The target is a cation transporter from Bacillota, possibly just one domain of it. The site is a largely helical surface with an adjoining loop, mixing acidic and hydrophobic side chains, and the binder is a nanobody.

Target sequence: MIKKFRLEGLDCANCASKIENAIRKVEIIDSVTVDFMAAKLVIEAEESEIEEAIEISKGIIKKLEPEIVVKKR

Starting nanobody: EVQLQASGGGLVQPGGSLRLSCAASGITSGIKHMSWYRQAPGKQREVVATILTEDFLYYQDSVEGRFTISRDMAKNTVYLQMNSLKPEDTAVYFCNAARRRGGIERYWGQGTQVTVSS

Folding the sequences together gives this model.
């Protein structure tokens, strides 16, 4: 299952890479992409795992870049 | 198979502390993702804290700054140190482990009751 979000306040490519690399370490996430130019987060996980994967990913973003707001597209 | 044993619950006064333990046994190789969940009466089970590595921790907002998740890799044991406990923390606490083996495998421990009451 794939879920897509907008990252409001994402303002540097290095920040996007840092977020992507941290989220990629989450065991229950099958794949992740943070696209700096589109300000987009794409998460793929099993249907049973996707809601927790989203919660953990939001927590990571809040810790690394607390000014970013995650919006469902 | 992986088996989890959670312990350390109890009755405490507001502002008190408890330390929960979750020991993993069986075939535990490859287990990195371990979490504490809680379920209060009439509410859905929710993730409280997750540890992936010593440098990669997740906390629910309501417990951040008060709870600390940690791990003893040699003992395959995860701990939840709960400080500054509030009545709102009253719940059954469950530990969980996740492992990727083709798909995601999840293992649940028995619950341990935490009651915070004056």
């Amino acid at each position: 299952m794939i879920k897509k979000f907008r990252l409001e306040g994402l303002d540097c490519a290095n920040c996007a890479s840092k977020i992507e690399n941290a989220i990629r370490k989450v065991e229950i996430i099958d794949s992740v992409t943070v696209d700096f130019m589109a300000a987009k987060l794409v998460i793929e996980a099993e249907e049973s795992e996707i809601e927790e994967a989203i919660e953990i990913s939001k927590g990571i973003i809040k810790k690394l870049e607390p000014e970013i707001v995650v919006k469902k597209r | 198979e992986v088996q989890l044993q959670a312990s350390g619950g109890g009755l405490v006064q507001p502002g008190g502390s408890l330390r929960l333990s979750c020991a993993a046994s069986g075939i535990t190789s490859g287990i990195k993702h371990m979490s504490w969940y809680r379920q209060a009466p009439g509410k859905q089970r929710e993730v409280v804290a997750t540890i992936l590595t010593e440098d990669f921790l997740y906390y629910q907002d309501s417990v951040e700054g008060r709870f600390t998740i940690s791990r003893d890799m040699a003992k395959n044991t995860v701990y939840l140190q709960m400080n500054s406990l509030k009545p709102e923390d009253t719940a059954v606490y469950f530990c969980n482990a996740a492992r990727r083996r083709g798909g995601i495998e999840r293992y649940w421990g028995q619950g341990t009751q935490v009651t915070v009451s004056s």

All structures and outcomes here are computed rather than measured, so real binding may differ. Residues are numbered sequentially along each chain, not by an antibody scheme. Substitutions are always in the binder, and each variant is compared with the template, the best design so far.

Problem: Binder Ile104, in CDR3, touches target Ile28, Glu46 and Glu49, and its backbone hydrogen-bonds to Glu46. Does the p.Ile104Leu variant show enhanced predicted affinity over the template?

Solution: No, comparable, so the template stays. Leucine keeps target Ile28 and Glu49 but loses Glu46, while binder His33 gains a hydrogen bond to the target Glu27 backbone. These changes may offset each other.

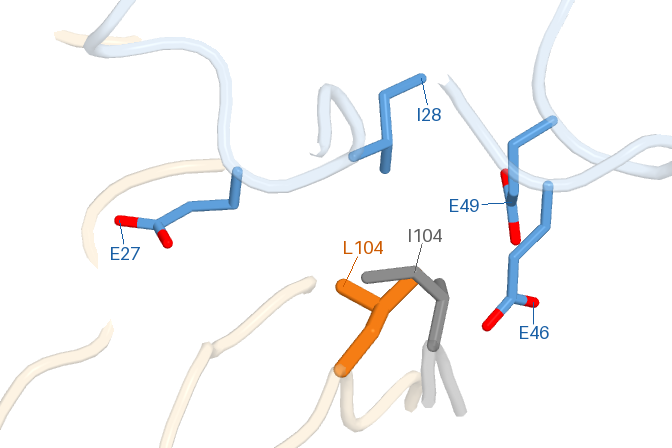
The p.Ile104Leu substitution beside target Ile28, Glu46 and Glu49, with the old side chain gray, the new one orange and target residues blue. Throughout, dashed lines are the polar contacts of just the one model drawn; the text goes by what most predictions agree on, which may be fewer bonds.

Problem: Binder Arg106, in CDR3, forms salt bridges with target Glu49 and Glu52. Is predicted binding up, down or flat after p.Arg106Glu?

Solution: Down, sharply, and the variant cannot be placed reliably on the target. A negative charge facing these glutamates probably turns attraction into repulsion.

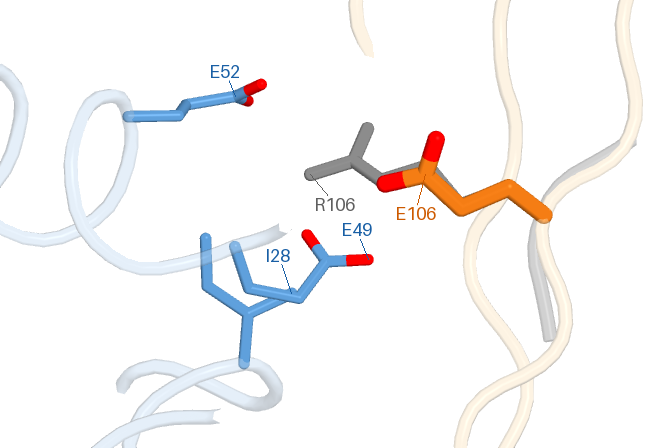
The p.Arg106Glu variant laid onto the earlier pose, near target Glu49 and Glu52.

Problem: Binder Lys32, in CDR1, makes no lasting contact. Is the p.Lys32Ser variant predicted to bind more tightly than the template?

Solution: No; binding is weaker. Serine only grazes target Glu27, and binder Ile104 loses target Glu46. The lysine's charge may favor this acidic surface from a distance.

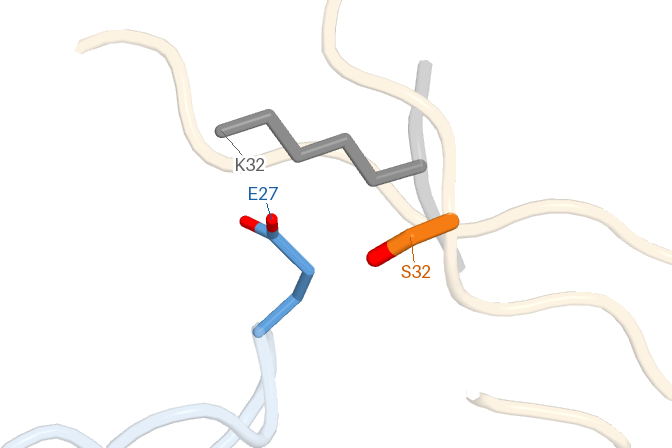
The p.Lys32Ser substitution beside target Glu27.

Problem: In CDR2, binder Thr50 brushes target Glu52 and Ile56, while binder Phe56 rests against target Ala22, Val26 and Ile60. Does p.Thr50Asp/p.Phe56Ile weaken or strengthen predicted binding?

Solution: Neither; it is steady, and the template stands. The aspartate touches target Ile56 but sits near the like charge of Glu52, and the new isoleucine finds no stable partner. These contacts do not explain why the prediction holds up.

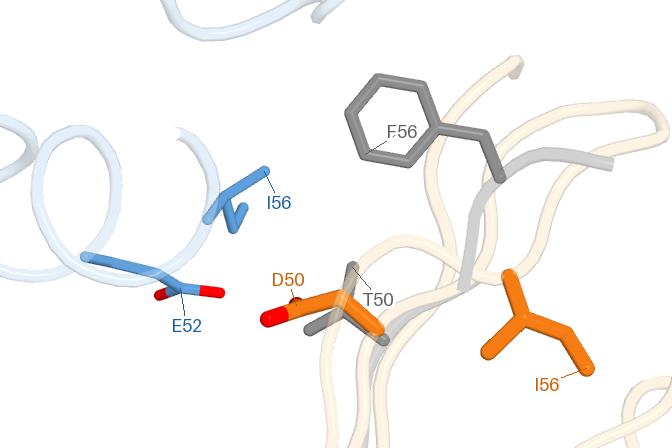
The p.Thr50Asp/p.Phe56Ile variant near target Glu52 and Ile56, with the old binder laid onto the new pose.

Problem: Binder Leu57, in CDR2, skims target Lys63, and binder Arg99, in CDR3, skims target Glu27. If p.Leu57Val/p.Arg99Ile were made, would you expect a stronger or weaker binder?

Solution: Stronger, as modelled, and this becomes the template. Valine still only skims target Lys63, isoleucine has no consistent contact, and binder Phe56 loses target Val26. The contacts leave the gain unexplained, and neither substitution can be credited alone.

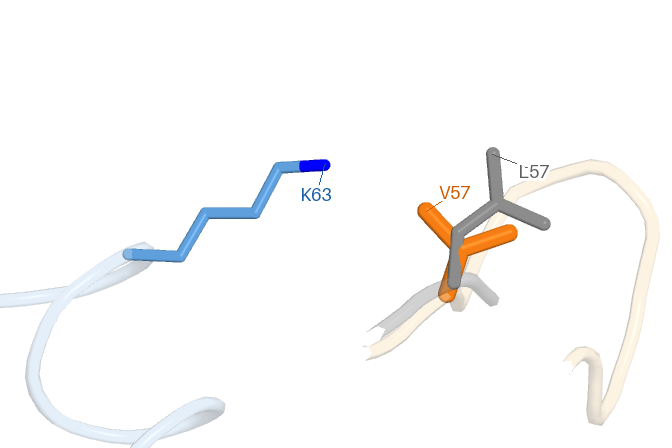
The p.Leu57Val substitution beside target Lys63.

Problem: Binder His33, in CDR1, lies against target Glu27 and Ile28 and hydrogen-bonds to the Glu27 backbone. Does p.His33Gln enhance predicted affinity?

Solution: Yes, it is enhanced, and the substitution is carried forward. Glutamine keeps those contacts and adds a hydrogen bond to the target Ile28 backbone. Its flexible amide probably fits the loop's exposed backbone better than a rigid ring.

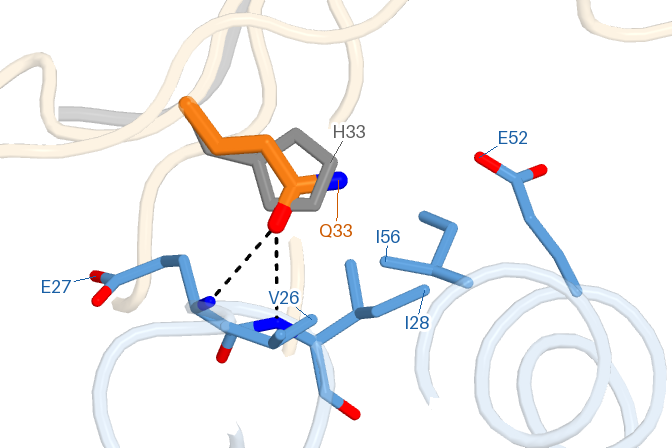
The p.His33Gln substitution beside target Val26, Glu27 and Ile28.

Problem: Binder Phe56 now touches target Ala22 and Leu64. Up, down or flat: where does predicted binding go after p.Phe56Leu?

Solution: Up, by a large margin, giving a new template. Leucine nestles against target Ala22, Lys25 and Ile60. It seems to fit this mostly nonpolar patch better than the bulkier ring, even though a salt bridge from binder Glu54 to target Lys25 is lost.

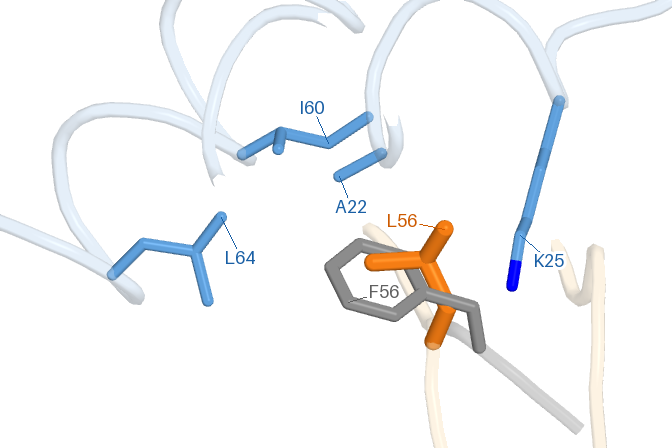
The p.Phe56Leu substitution among target Ala22, Lys25, Ile60 and Leu64.

Problem: Binder Ile104 now contacts only target Ile28. Is the p.Ile104Gly variant predicted to bind more tightly?

Solution: No; binding is much weaker. Glycine loses that contact, binder Gln33 loses its bond to the target Ile28 backbone, and binder Arg100 loses its salt bridge to target Asp30. The isoleucine may brace these neighboring interactions.

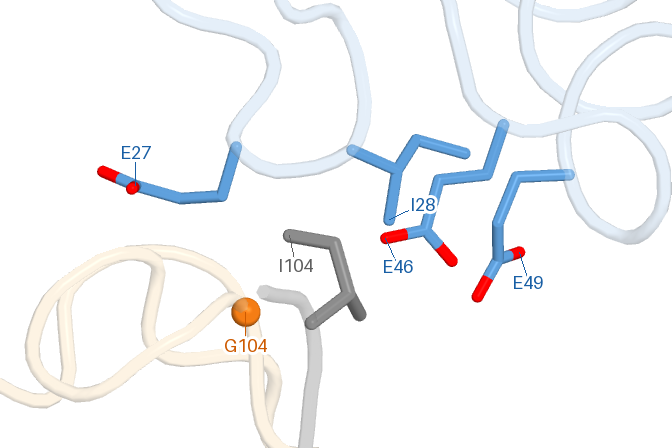
The p.Ile104Gly substitution near target Glu27 and Ile28.

Problem: Binder Ile104 meets target Ile28, and binder Arg106 pairs with target Glu49 and Glu52. Does p.Ile104Leu/p.Arg106Glu weaken or strengthen predicted binding?

Solution: It weakens it greatly. Leucine retains target Ile28, but the glutamate lands near target Glu49, and binder Gln33 loses its bond to Ile28. Repulsion is the likelier cause, since on the starting design the charge reversal alone was damaging and the leucine alone was neutral.

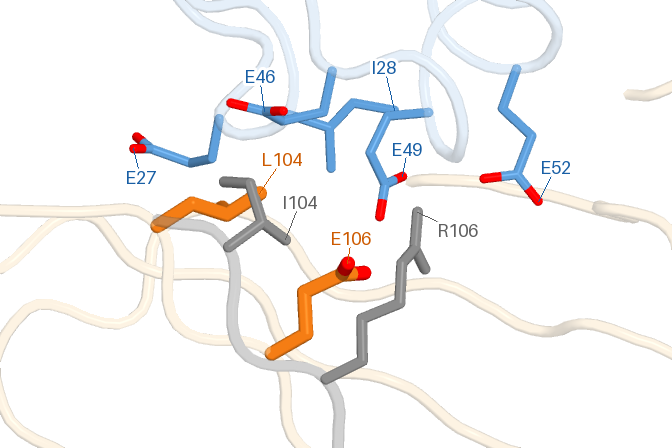
The p.Ile104Leu/p.Arg106Glu substitutions near target Ile28, Glu49 and Glu52.

Problem: Binder Arg100, in CDR3, hydrogen-bonds to the backbone of target Glu27 and Ile29 and forms a salt bridge with Asp30; binder Ile104 touches target Ile28. Would you expect p.Arg100Glu/p.Ile104His to give a stronger or weaker binder?

Solution: Far weaker in the prediction, with no trustworthy bound arrangement. Glutamate cannot donate arginine's side-chain hydrogen bonds and would probably repel target Asp30, though the histidine may share the blame.

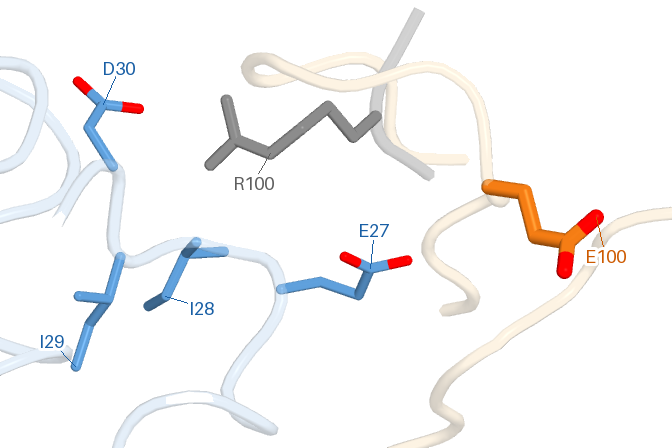
The p.Arg100Glu substitution laid onto the earlier pose, near target Glu27, Ile29 and Asp30.

Problem: Binder Ile104 sits against target Ile28. Does the p.Ile104Phe variant show enhanced predicted affinity?

Solution: No, it is greatly diminished. The ring reaches target Glu27, Ile28 and Glu49, but binder Gln33 loses its bond to Ile28 and binder Thr50 loses target Ile56. The added bulk may push the surrounding interface out of position.

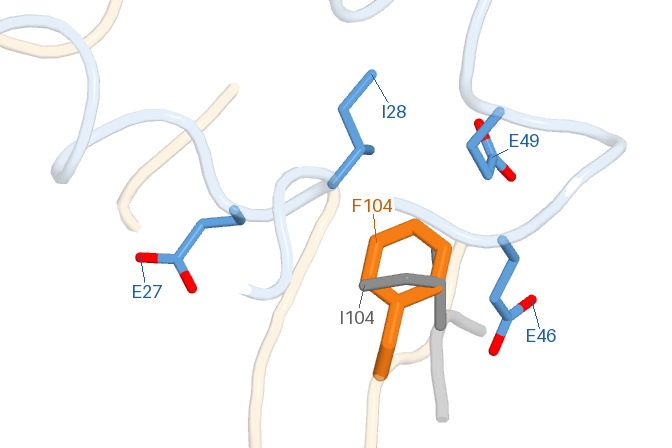
The p.Ile104Phe substitution beside target Glu27, Ile28 and Glu49.

Problem: Binder Lys32 now touches target Glu27, and binder Leu56 touches target Ala22, Lys25 and Ile60. Is predicted binding up, down or flat after p.Lys32Gln/p.Leu56Val?

Solution: Down. Both new residues keep the same partners, so the contacts offer little explanation. The lost positive charge or valine's shorter reach could be responsible.

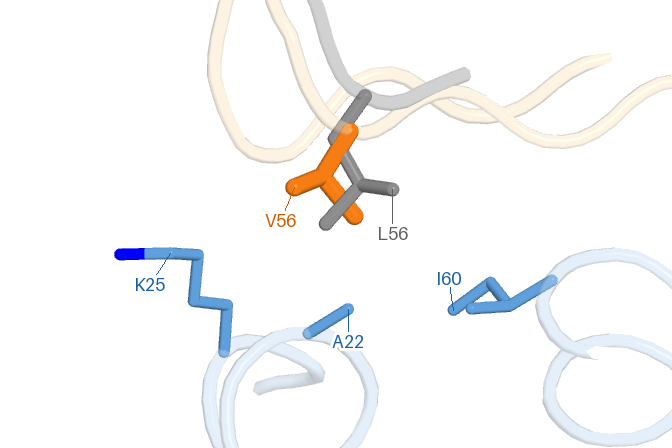
The p.Leu56Val substitution among target Ala22, Lys25 and Ile60.

Problem: Binder Arg106 bridges to target Glu49 and Glu52. Is the p.Arg106His variant predicted to bind more tightly?

Solution: No; binding is weaker. Histidine touches and hydrogen-bonds to target Glu49, but the salt bridges disappear. A shorter, mostly neutral side chain avoids repulsion, which may be why it costs less than glutamate did.

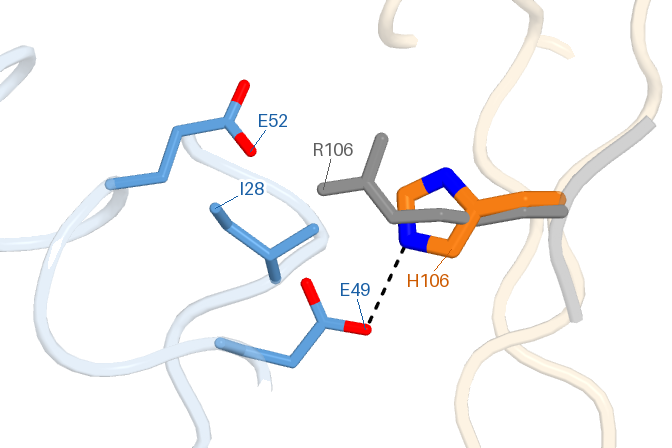
The p.Arg106His substitution near target Glu49 and Glu52.

Problem: Binder Leu52, in CDR2, leans on target Val26, and binder Ile104 on target Ile28. Does p.Leu52Thr/p.Ile104Leu weaken or strengthen predicted binding?

Solution: It weakens it markedly. Threonine loses target Val26, while Leu104 touches target Glu27, Ile28 and Glu49. Binder Leu56 slips off target Lys25 and Ile60, and binder Gln33 loses its bond to Ile28. Lost hydrophobic contact in CDR2 is a plausible cause, but the leucine has not been tried alone on this template.

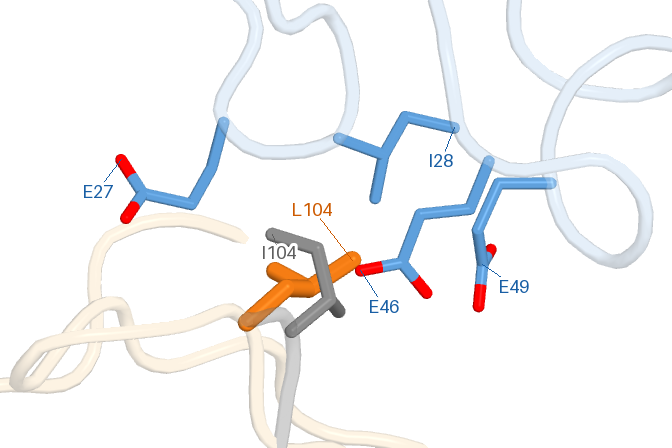
The p.Ile104Leu substitution beside target Glu27, Ile28 and Glu49.

Problem: Binder Leu56 lies among target Ala22, Lys25 and Ile60. If p.Leu56Gln were made, would you expect a stronger or weaker binder?

Solution: Much weaker, as computed. Glutamine hydrogen-bonds to the target Ala22 backbone and keeps Lys25, but loses Ile60. The new bond apparently cannot make up for placing a polar amide on a greasy patch.

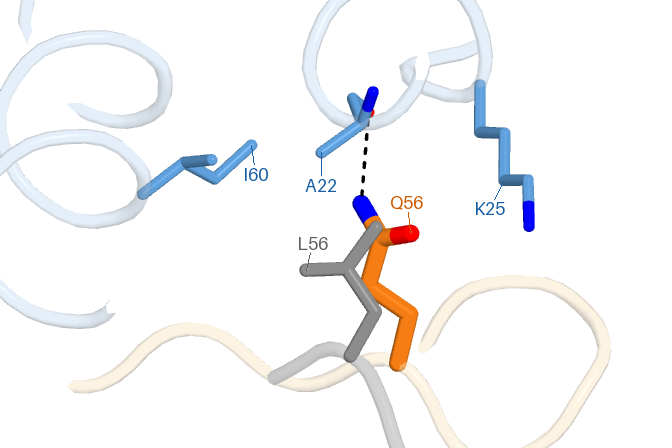
The p.Leu56Gln substitution near target Ala22, Lys25 and Ile60.

Problem: Binder Leu56 touches target Ala22, Lys25 and Ile60. Binder Tyr58, also in CDR2, lies along target Glu55, Ile56 and Gly59, hydrogen-bonding to Glu55. Does p.Leu56Phe/p.Tyr58Phe enhance predicted affinity?

Solution: No, it is strongly diminished. Phe56 keeps only target Lys25, and Phe58 keeps its neighbors but lacks the hydroxyl for bonding to target Glu55. Undoing the earlier gain at binder position 56 could explain much of this, leaving the hydroxyl's worth uncertain.

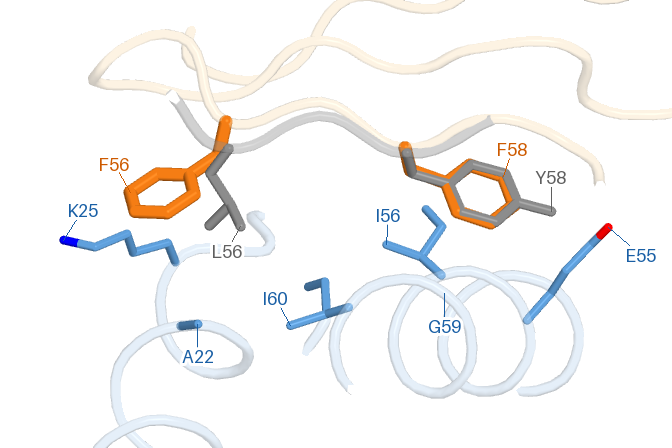
The p.Leu56Phe/p.Tyr58Phe substitutions near target Lys25, Glu55, Ile56 and Gly59.

Problem: Binder Gln33 hydrogen-bonds to the backbone of target Glu27 and Ile28, and binder Ile104 touches that same Ile28. Up, down or flat: what is predicted for p.Gln33Phe/p.Ile104Arg?

Solution: Down, steeply. Phenylalanine touches target Val26 and Glu27 but makes no hydrogen bonds. Arginine keeps target Ile28 and adds salt bridges to Asp30 and Glu49, while binder Leu56 loses target Ile60. The new charge pairs seem insufficient, though either substitution could drive the loss.

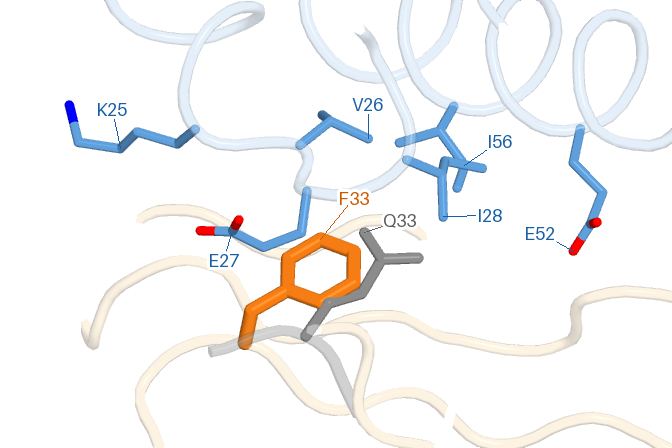
The p.Gln33Phe substitution beside target Val26, Glu27 and Ile28.

Problem: Binder Ile104 rests against target Ile28. Is the p.Ile104Ala variant predicted to bind more tightly?

Solution: No; binding is weaker. Alanine still reaches target Ile28, but binder Gln33 again loses its bond to that residue. A methyl group probably supplies only part of isoleucine's support, consistent with a smaller loss than glycine's.

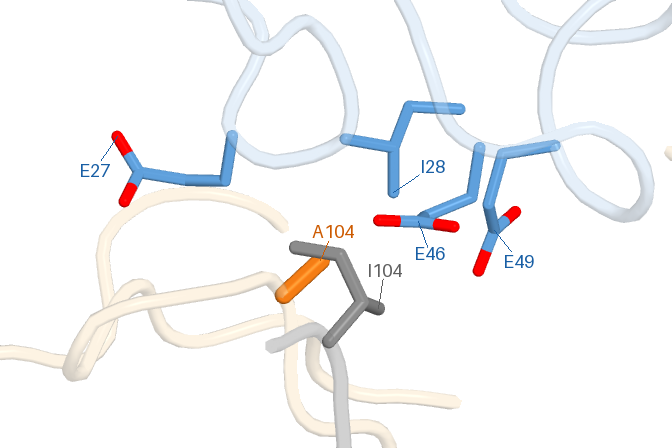
The p.Ile104Ala substitution near target Glu27 and Ile28.

The best design overall carries p.His33Gln/p.Phe56Leu/p.Leu57Val/p.Arg99Ile. It is predicted to bind far better than the starting nanobody, with a confidently modelled interface.

Final sequence: EVQLQASGGGLVQPGGSLRLSCAASGITSGIKQMSWYRQAPGKQREVVATILTEDLVYYQDSVEGRFTISRDMAKNTVYLQMNSLKPEDTAVYFCNAAIRRGGIERYWGQGTQVTVSS

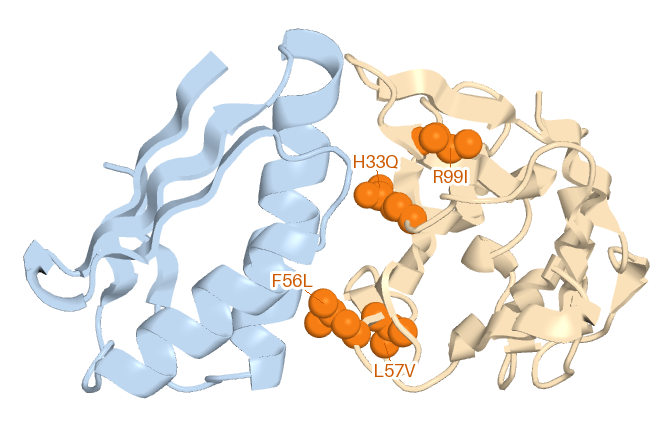
The final complex, with the target pale blue, the binder pale orange and side chains that differ from the start as orange spheres.

What does this target want? Along its loop, the predictions favor binder Gln33 and Arg100 as hydrogen-bond donors to the backbone from target Glu27 to Ile29, with medium-sized, aliphatic binder Ile104 against target Ile28. On its nonpolar patch they favor leucine at binder position 56, and probably at 52. On its acidic face they favor positive charge, with binder Arg106 opposite target Glu49 and Glu52, Arg100 opposite target Asp30, and possibly Lys32 near target Glu27. Binder Tyr37, Tyr58 and Asp61 complete the modelled interface at target Glu52, Glu55 and Lys62, respectively, though none is tested alone.

The predictions disfavor an acidic residue at binder position 106 and probably at 100, an aromatic ring or polar amide at 56, and either a very small side chain or a bulky ring at 104.